Q: The target is the DUF732 domain-containing protein from Mycobacterium paragordonae: MVAGSAYADPVENAPADGVDTSSPSYQLGYHQTFSDYEIVASRMRAEGFGLEDIEISGRVDAVCANEAQSVQSTPELTGPEFMRGCADAVESLVQAKIAS

The starting nanobody, numbered sequentially along its chain, is: QVQLVQSGGGLVQAGGSLRLSCAASVRNFRPVYVGWYRQAPGKQRELVADIRGGRSPNYADSGKGRFTISRDNAKNTVYLQMNRLKPEDTAVYYCHAEFPLLVGGEAWGQGTQVTVSS

Co-folded model of the target and the binder:
Amino acid sequence: MVAGSAYADPVENAPADGVDTSSPSYQLGYHQTFSDYEIVASRMRAEGFGLEDIEISGRVDAVCANEAQSVQSTPELTGPEFMRGCADAVESLVQAKIAS
Amino acid sequence: QVQLVQSGGGLVQAGGSLRLSCAASVRNFRPVYVGWYRQAPGKQRELVADIRGGRSPNYADSGKGRFTISRDNAKNTVYLQMNRLKPEDTAVYYCHAEFPLLVGGEAWGQGTQVTVSS
Repeated sequence: MVAGSAYADPVENAPADGVDTSSPSYQLGYHQTFSDYEIVASRMRAEGFGLEDIEISGRVDAVCANEAQSVQSTPELTGPEFMRGCADAVESLVQAKIAS
Repeated sequence: QVQLVQSGGGLVQAGGSLRLSCAASVRNFRPVYVGWYRQAPGKQRELVADIRGGRSPNYADSGKGRFTISRDNAKNTVYLQMNRLKPEDTAVYYCHAEFPLLVGGEAWGQGTQVTVSS
């Protein structure tokens, strides 16, 4: 576990498509996804799975649709900015070698 | 989007055996948690057996010692071998998958009837 990891926070990449990375939607998508898959990866490692088994980069659309669907209290926050935040979180998990 | 396609089942006399199969349409089956449930008329669906992660299979008391769950990761398939079948085993059997890489994600097979006659 890496406390204060640079990957736990959204980073530096300017949004290419005008998505506001400071928005509540982006932030929710990023942090919910990062947290969920950090937990999943930790549990899978404890069960004897390796990084190659924790493969999410080839299923980003499914991961992010599922993450959006899980939001119950603020469904209005699950639009395109949420999806971009979620996709960025997947990329961060991969770059941190938490998932693949 | 994931589909679980069941095969096997049918009518068998008490004391007989059946093998149920369930094939998953996934890219990576190895991390999928798999299991078998059954539902008899008028009863709640109940766990029969499951395999979760690298742990030993878990069995409900009703089939323990008679039923064996196994998986073939190369074929994306989970099996339930049922031996010494009793009329009380008559039910619709469902395979179930939980996808740890899709948080909260799960799928059910279409169900297959197992009927055990005296």

A: All structures and binding outcomes here are computed predictions, with no assay behind them.

Q: What does p.Gly53Pro + p.Leu102Tyr do to the nanobody?

A: It is predicted to impair binding severely. In the parent, CDR2's Gly53 grazes target Glu47 and Phe49, while CDR3's Leu102 rests on target Ala62 and Val63. The variant has no reliable pose. Proline may restrict the loop, or tyrosine may be too bulky.

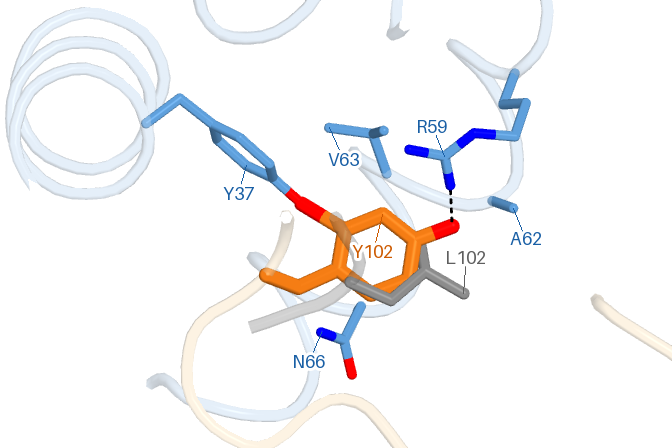
The p.Leu102Tyr substitution near target Ala62 and Val63, with the old side chain gray, the new one orange and target residues blue. Throughout, dashed lines are the polar contacts of just the one model drawn; the text goes by what most predictions agree on, which may be fewer bonds.

Q: And p.Arg30Lys + p.Pro31Asn + p.Pro100Glu?

A: This comes out far behind in the prediction, with its placement uncertain. The parent's Arg30, in CDR1, forms a salt bridge with target Asp53. Both prolines contact target Met44, and Pro31 also meets Phe49. Lysine keeps the charge, but polar replacements for the prolines may suit that nonpolar surface poorly.

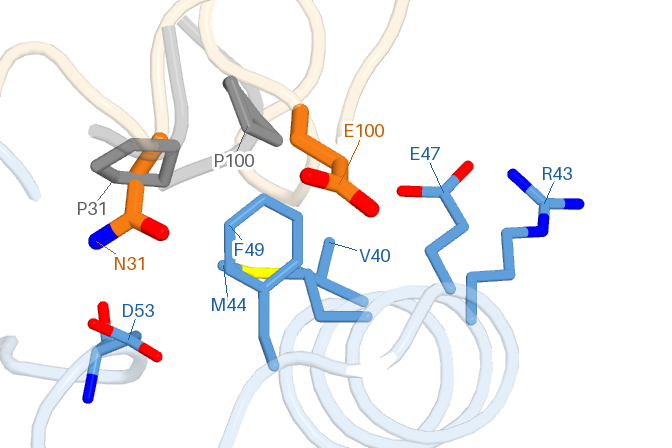
The p.Pro31Asn + p.Pro100Glu substitutions near target Met44 and Phe49, overlaid on the parent's pose.

Q: How does p.Asn28Asp + p.Arg30Leu + p.Leu102Ile fare?

A: It is predicted to bind much more weakly, and no dependable pose emerges. The parent's Asn28 brushes target Glu52, Asp53 and Arg59. Adding an acid there while removing Arg30's positive charge could repel the acidic pair, though isoleucine's different branching may also matter.

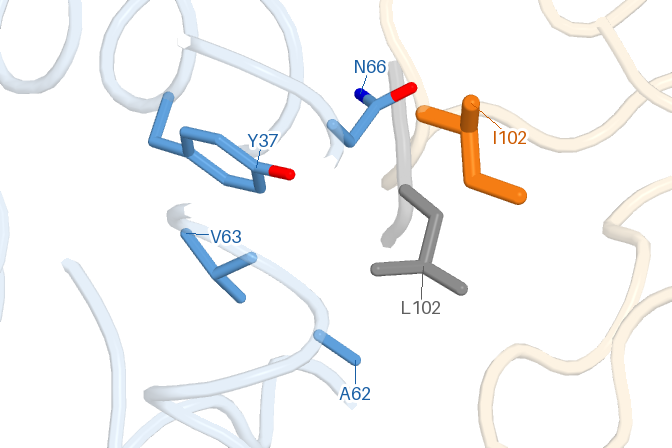
The p.Leu102Ile substitution near target Ala62 and Val63.

Q: What about p.Arg30Asn + p.Leu101Met + p.Leu102Phe?

A: The prediction puts it far behind, without a clear pose. The parent's Leu101 nestles against target Met44, Ile54 and Ile56, and makes a backbone hydrogen bond to Tyr37. Both leucine replacements remain hydrophobic, so their shape or the loss of Arg30's charge could be responsible.

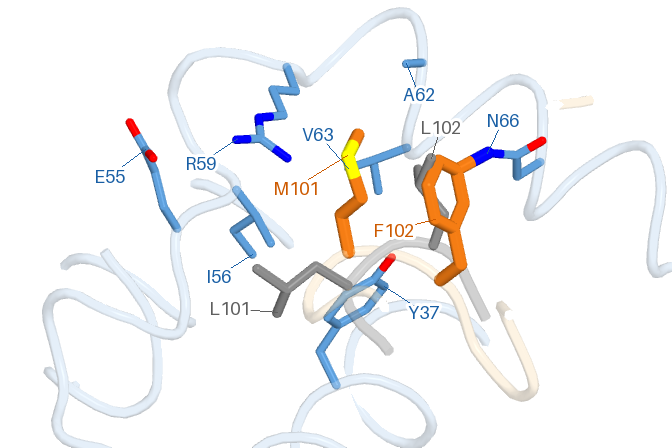
The p.Leu101Met + p.Leu102Phe substitutions near target Tyr37, Ile56 and Val63.

Q: What happens with p.Asn28Ser + p.Arg30Trp + p.Leu102Asp?

A: Predicted binding is greatly impaired, and the docking is uncertain. Tryptophan cannot reproduce the salt bridge to target Asp53, and aspartate brings charge to where leucine covered target Ala62 and Val63. Serine's share is unknown.

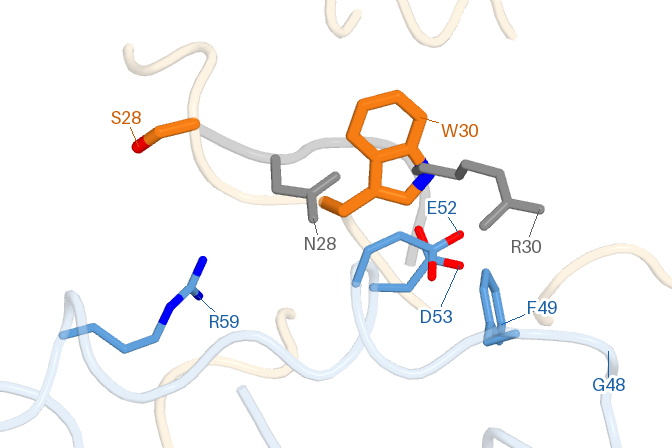
The p.Asn28Ser + p.Arg30Trp substitutions near target Glu52 and Asp53, overlaid on the parent's pose.

Q: What does p.Gly54Tyr do?

A: It comes out far behind in the prediction. The parent's Gly54, in CDR2, only skims target Glu47, and the variant cannot be placed reliably. The ring may fit badly, but the contacts do not establish why.

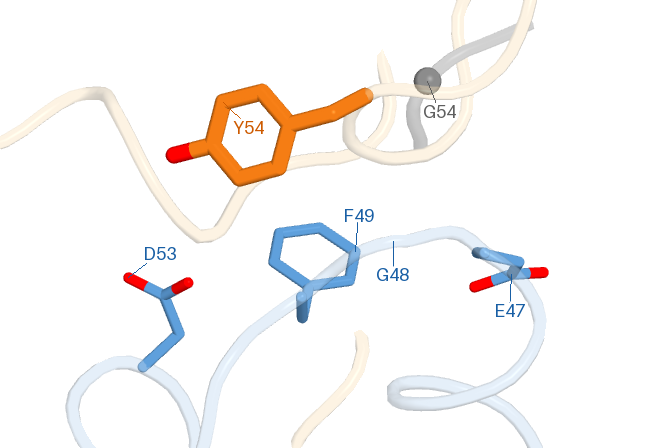
The p.Gly54Tyr substitution near target Glu47, Gly48 and Phe49.

Q: And p.Arg30Leu + p.Leu101Ile + p.Leu102Thr?

A: Much weaker binding is predicted, with no trustworthy pose. Besides losing the charge that pairs with target Asp53, the binder trades both leucines for residues branched near the backbone, which may fill the hydrophobic surface less well.

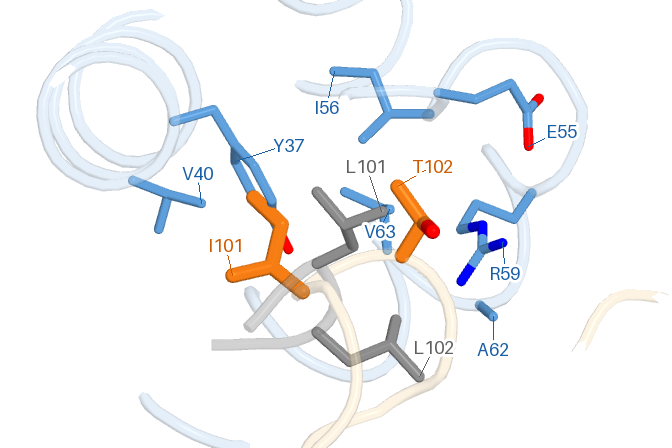
The p.Leu101Ile + p.Leu102Thr substitutions near target Tyr37, Ile56 and Val63, overlaid on the parent's pose.

Q: How does p.Pro100Ala compare?

A: It is predicted to bind more weakly, and its pose is uncertain. Alanine offers less surface to target Met44 and frees the CDR3 backbone, so the proline may contribute both contact and shape.

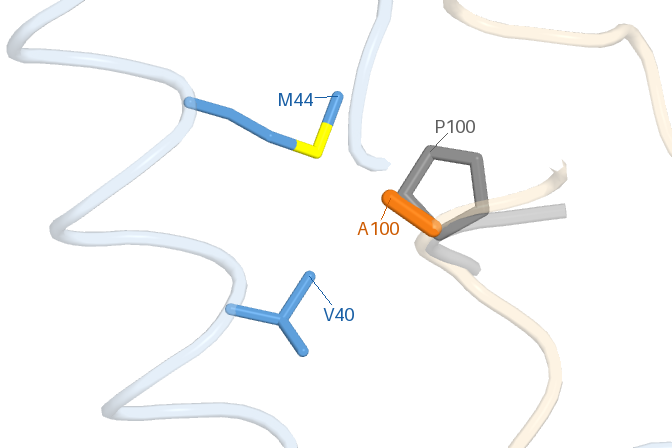
The p.Pro100Ala substitution near target Val40 and Met44.

Q: What about p.Arg30Tyr + p.Pro100Ser?

A: This pair is predicted to impair binding heavily, leaving no convincing pose. It removes both the charge facing target Asp53 and the ring against target Met44; their costs cannot be separated.

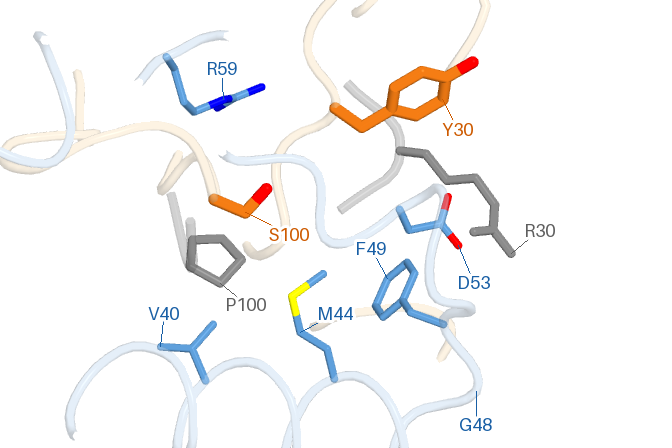
The p.Arg30Tyr + p.Pro100Ser substitutions near target Met44 and Asp53, overlaid on the parent's pose.

Q: And p.Pro100Glu by itself?

A: It falls far behind in the prediction, again without a reliable pose. The penalty exceeds alanine's, suggesting that a charge beside target Met44 adds to the cost of losing proline.

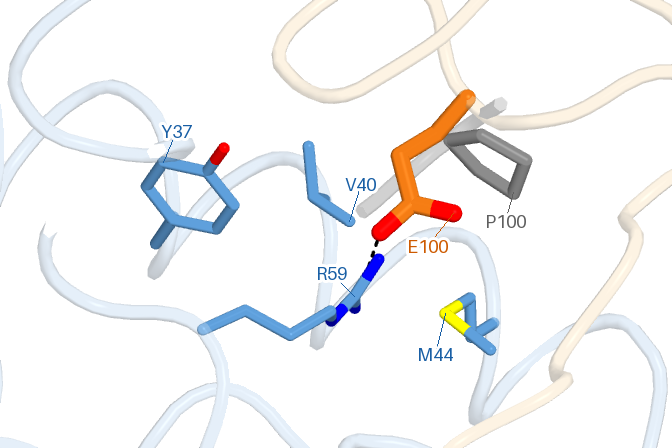
The p.Pro100Glu substitution near target Val40 and Met44.

Q: What does the step with p.Pro31Lys + p.Leu101Phe give?

A: Weaker predicted binding, in a different pose. Binder Lys31 retains target Phe49 but loses Met44. Binder Phe101 lies against target Arg43, Met44 and Glu47, giving up Ile54, Ile56 and the hydrogen bond to Tyr37, which may have been better anchors.

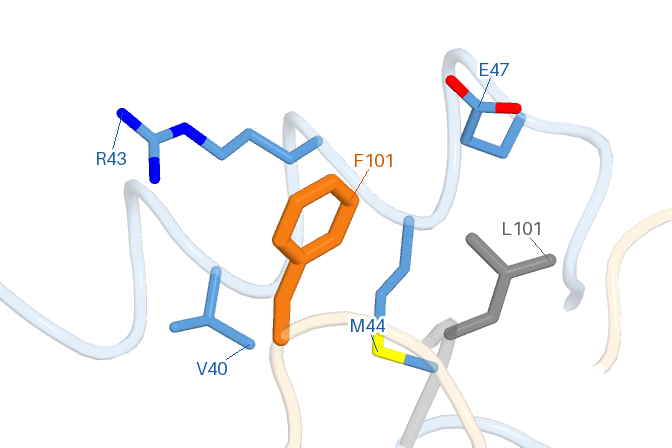
The p.Leu101Phe substitution near target Arg43, Met44 and Glu47, with the parent overlaid on the new pose.

Q: How about p.Arg27Trp?

A: It is predicted to improve binding and becomes the parent. Arg27, in CDR1, had no consistent target contact, whereas tryptophan lies against target Arg59. A broad aromatic ring suits arginine's flat, charged end, plausibly adding a contact at little cost.

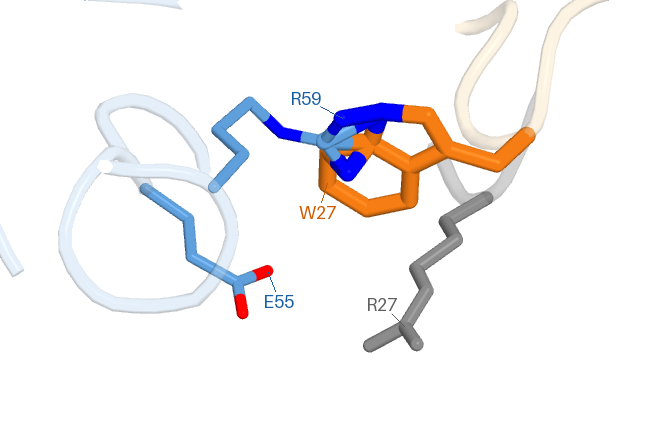
The p.Arg27Trp substitution near target Glu55 and Arg59.

Q: On that parent, what does p.Tyr33Asn + p.Leu101Thr + p.Leu102Tyr do?

A: It is predicted to bind far more weakly, with no settled pose. The parent's Tyr33, in CDR1, touches and hydrogen-bonds to target Glu47. Asparagine may not reach, and both hydrophobic leucine anchors change too.

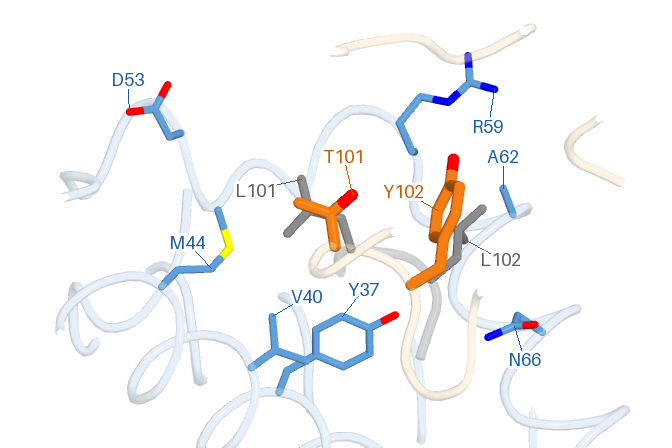
The p.Leu101Thr + p.Leu102Tyr substitutions near target Tyr37, Met44 and Ala62.

Q: And p.Pro31Lys + p.Tyr33Thr + p.Val103Thr?

A: The prediction leaves it far behind, its placement unresolved. The parent's Val103, in CDR3, contacts target Asp36 and Tyr37, with a backbone hydrogen bond to Asn66. Threonine is similar in size but more polar, and the CDR1 substitutions may disturb contacts with target Met44, Glu47 and Phe49.

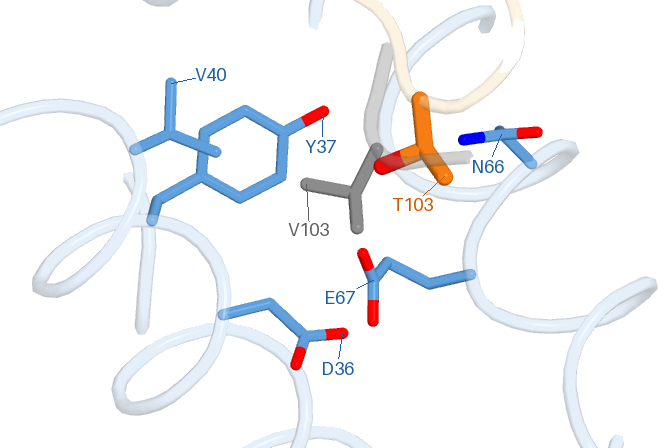
The p.Val103Thr substitution near target Asp36, Tyr37 and Asn66.

Q: What comes of p.Gly54Arg + p.Phe99Asp?

A: The pair comes out ahead in the prediction and is carried forward. Gly54 barely reached target Phe49; Arg54 makes a backbone-to-backbone hydrogen bond with target Glu47 and another hydrogen bond to Gly48's backbone. In CDR3, Phe99 had no lasting contact, but Asp99 forms a salt bridge with target Arg59. Either substitution could drive the gain.

Elsewhere, binder Trp27 gains target Gly58, while binder Asn28 and Arg30 hydrogen-bond to target Glu55 and Glu52's backbone, respectively. Binder Pro31 and Val103 lose some packing.

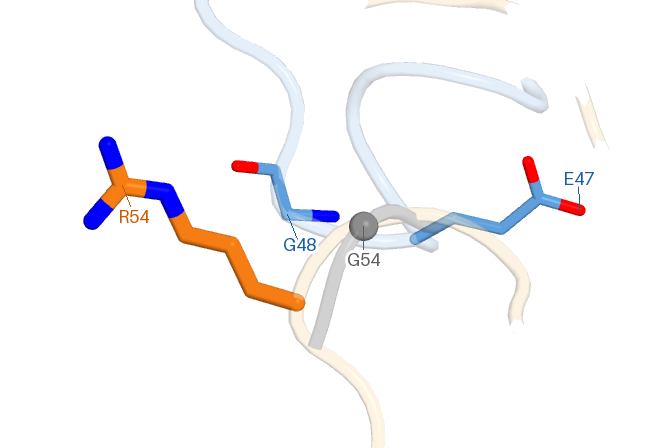
The p.Gly54Arg substitution near target Glu47 and Gly48, with the parent overlaid on the new pose.

Q: What does p.Leu101Gln do from there?

A: It is predicted to impair binding sharply. Glutamine keeps the backbone bond to target Tyr37, contacts Arg59 and hydrogen-bonds to Glu55's backbone, but no longer packs against Tyr37 or Ile56. Binder Asn28, Arg30 and Arg54 each lose a hydrogen bond, although Arg54 gains a salt bridge with target Asp53. In this setting, the gains apparently do not cover the losses.

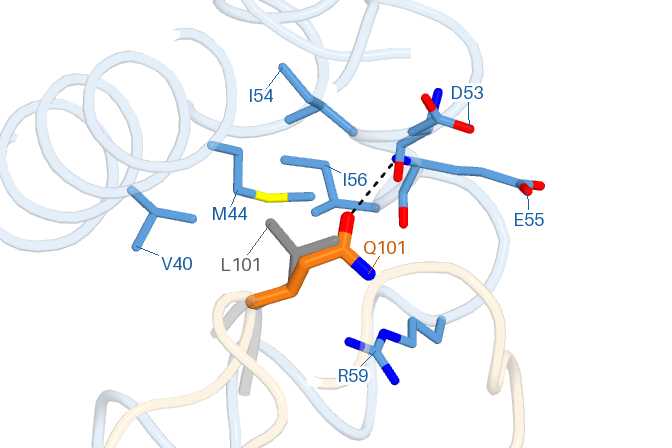
The p.Leu101Gln substitution near target Glu55, Ile56 and Arg59.

Q: And p.Tyr33Pro + p.Leu101Phe?

A: Far weaker binding is predicted. Binder Phe101 keeps leucine's contacts and adds target Val40, but Pro33 loses tyrosine's hydrogen bond to target Glu47 and its contact with Phe49. The binder's Asn28 and Arg30 hydrogen bonds also disappear. This points toward CDR1, without clearing phenylalanine.

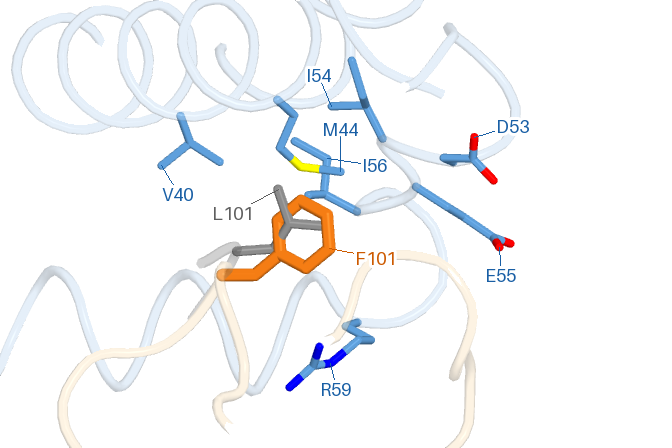
The p.Leu101Phe substitution near target Val40, Met44, Ile54 and Ile56.

Q: How does p.Leu101Tyr fare?

A: It comes out far behind in the prediction, and the pose shifts. Tyrosine sits against target Met44 and Phe49, abandoning Tyr37, Ile54 and Ile56. Binder Arg55 gains a salt bridge to target Glu47, but Tyr33 loses its hydrogen bond there. The ring seemingly fits leucine's site poorly.

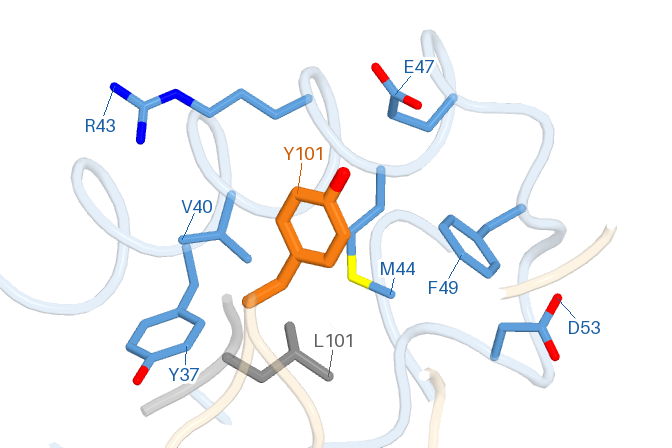
The p.Leu101Tyr substitution near target Tyr37, Met44 and Phe49.

Q: What about p.Pro31Ile + p.Leu101Gln + p.Val103Tyr?

A: This is predicted to bind more tightly and becomes the parent. Binder Ile31 packs against target Met44, Phe49 and Asp53, which proline only grazed. Binder Tyr103 keeps valine's contacts with target Asn66, reaches Ser70 and hydrogen-bonds to Asp36. Binder Gln101 gives up both target isoleucines but keeps Met44 and the Tyr37 backbone bond, adding hydrogen bonds to Arg59 and Glu55's backbone.

The binder's Asn28, Arg30 and Arg54 hydrogen bonds are lost as with glutamine alone, and Arg54 again pairs with target Asp53. Since glutamine alone fared badly, its companions probably compensate for it or help it fit; neither is isolated.

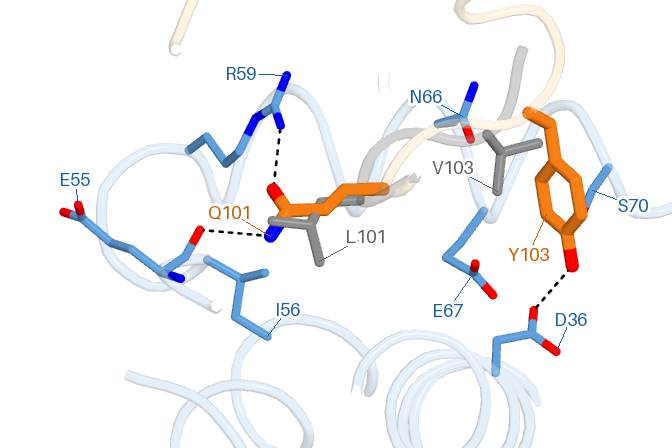
The p.Leu101Gln + p.Val103Tyr substitutions near target Asp36, Glu55, Arg59 and Asn66.

Q: Which design is best overall?

A: The one carrying p.Arg27Trp + p.Pro31Ile + p.Gly54Arg + p.Phe99Asp + p.Leu101Gln + p.Val103Tyr. It comes out far ahead of the start in the prediction, with a confidently modelled interface: QVQLVQSGGGLVQAGGSLRLSCAASVWNFRIVYVGWYRQAPGKQRELVADIRGRRSPNYADSGKGRFTISRDNAKNTVYLQMNRLKPEDTAVYYCHAEDPQLYGGEAWGQGTQVTVSS

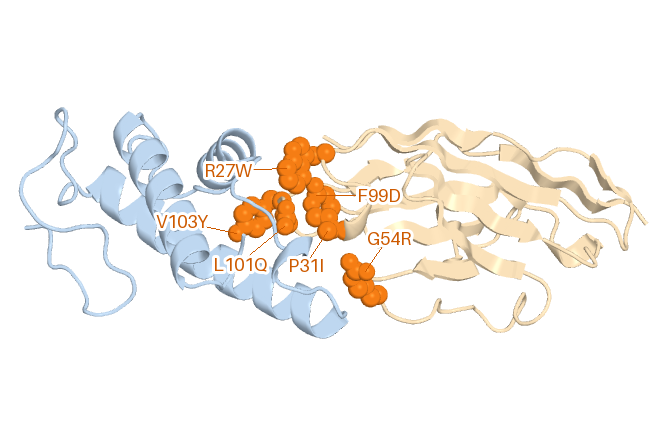
The whole final complex, with the target pale blue, the binder pale orange and side chains differing from the start as orange spheres.

Q: What does this target want from a binder?

A: The predictions favor nonpolar cover for target Met44 and Phe49, supplied by binder Ile31 and, on Met44, Pro100. Around it they favor matched partners: an aromatic at binder position 27 and an acid at 99 for target Arg59, tyrosine at 33 for target Glu47, arginine at 54 for the target's Glu47 to Asp53 stretch, and tyrosine at 103 for target Asp36. Of these additions, only Trp27 is supported in isolation. Binder positions 101 and 103 also make backbone hydrogen bonds to target Tyr37 and Asn66.

Position 101 favors leucine, with glutamine succeeding only alongside Ile31 and Tyr103. The predictions disfavor replacing Pro100, especially with an acid, and putting tyrosine at 54 or 101. Keeping Arg30, Tyr33 and Leu102 is prudent, since every variant changing them falls far behind in the prediction, though none changes them alone.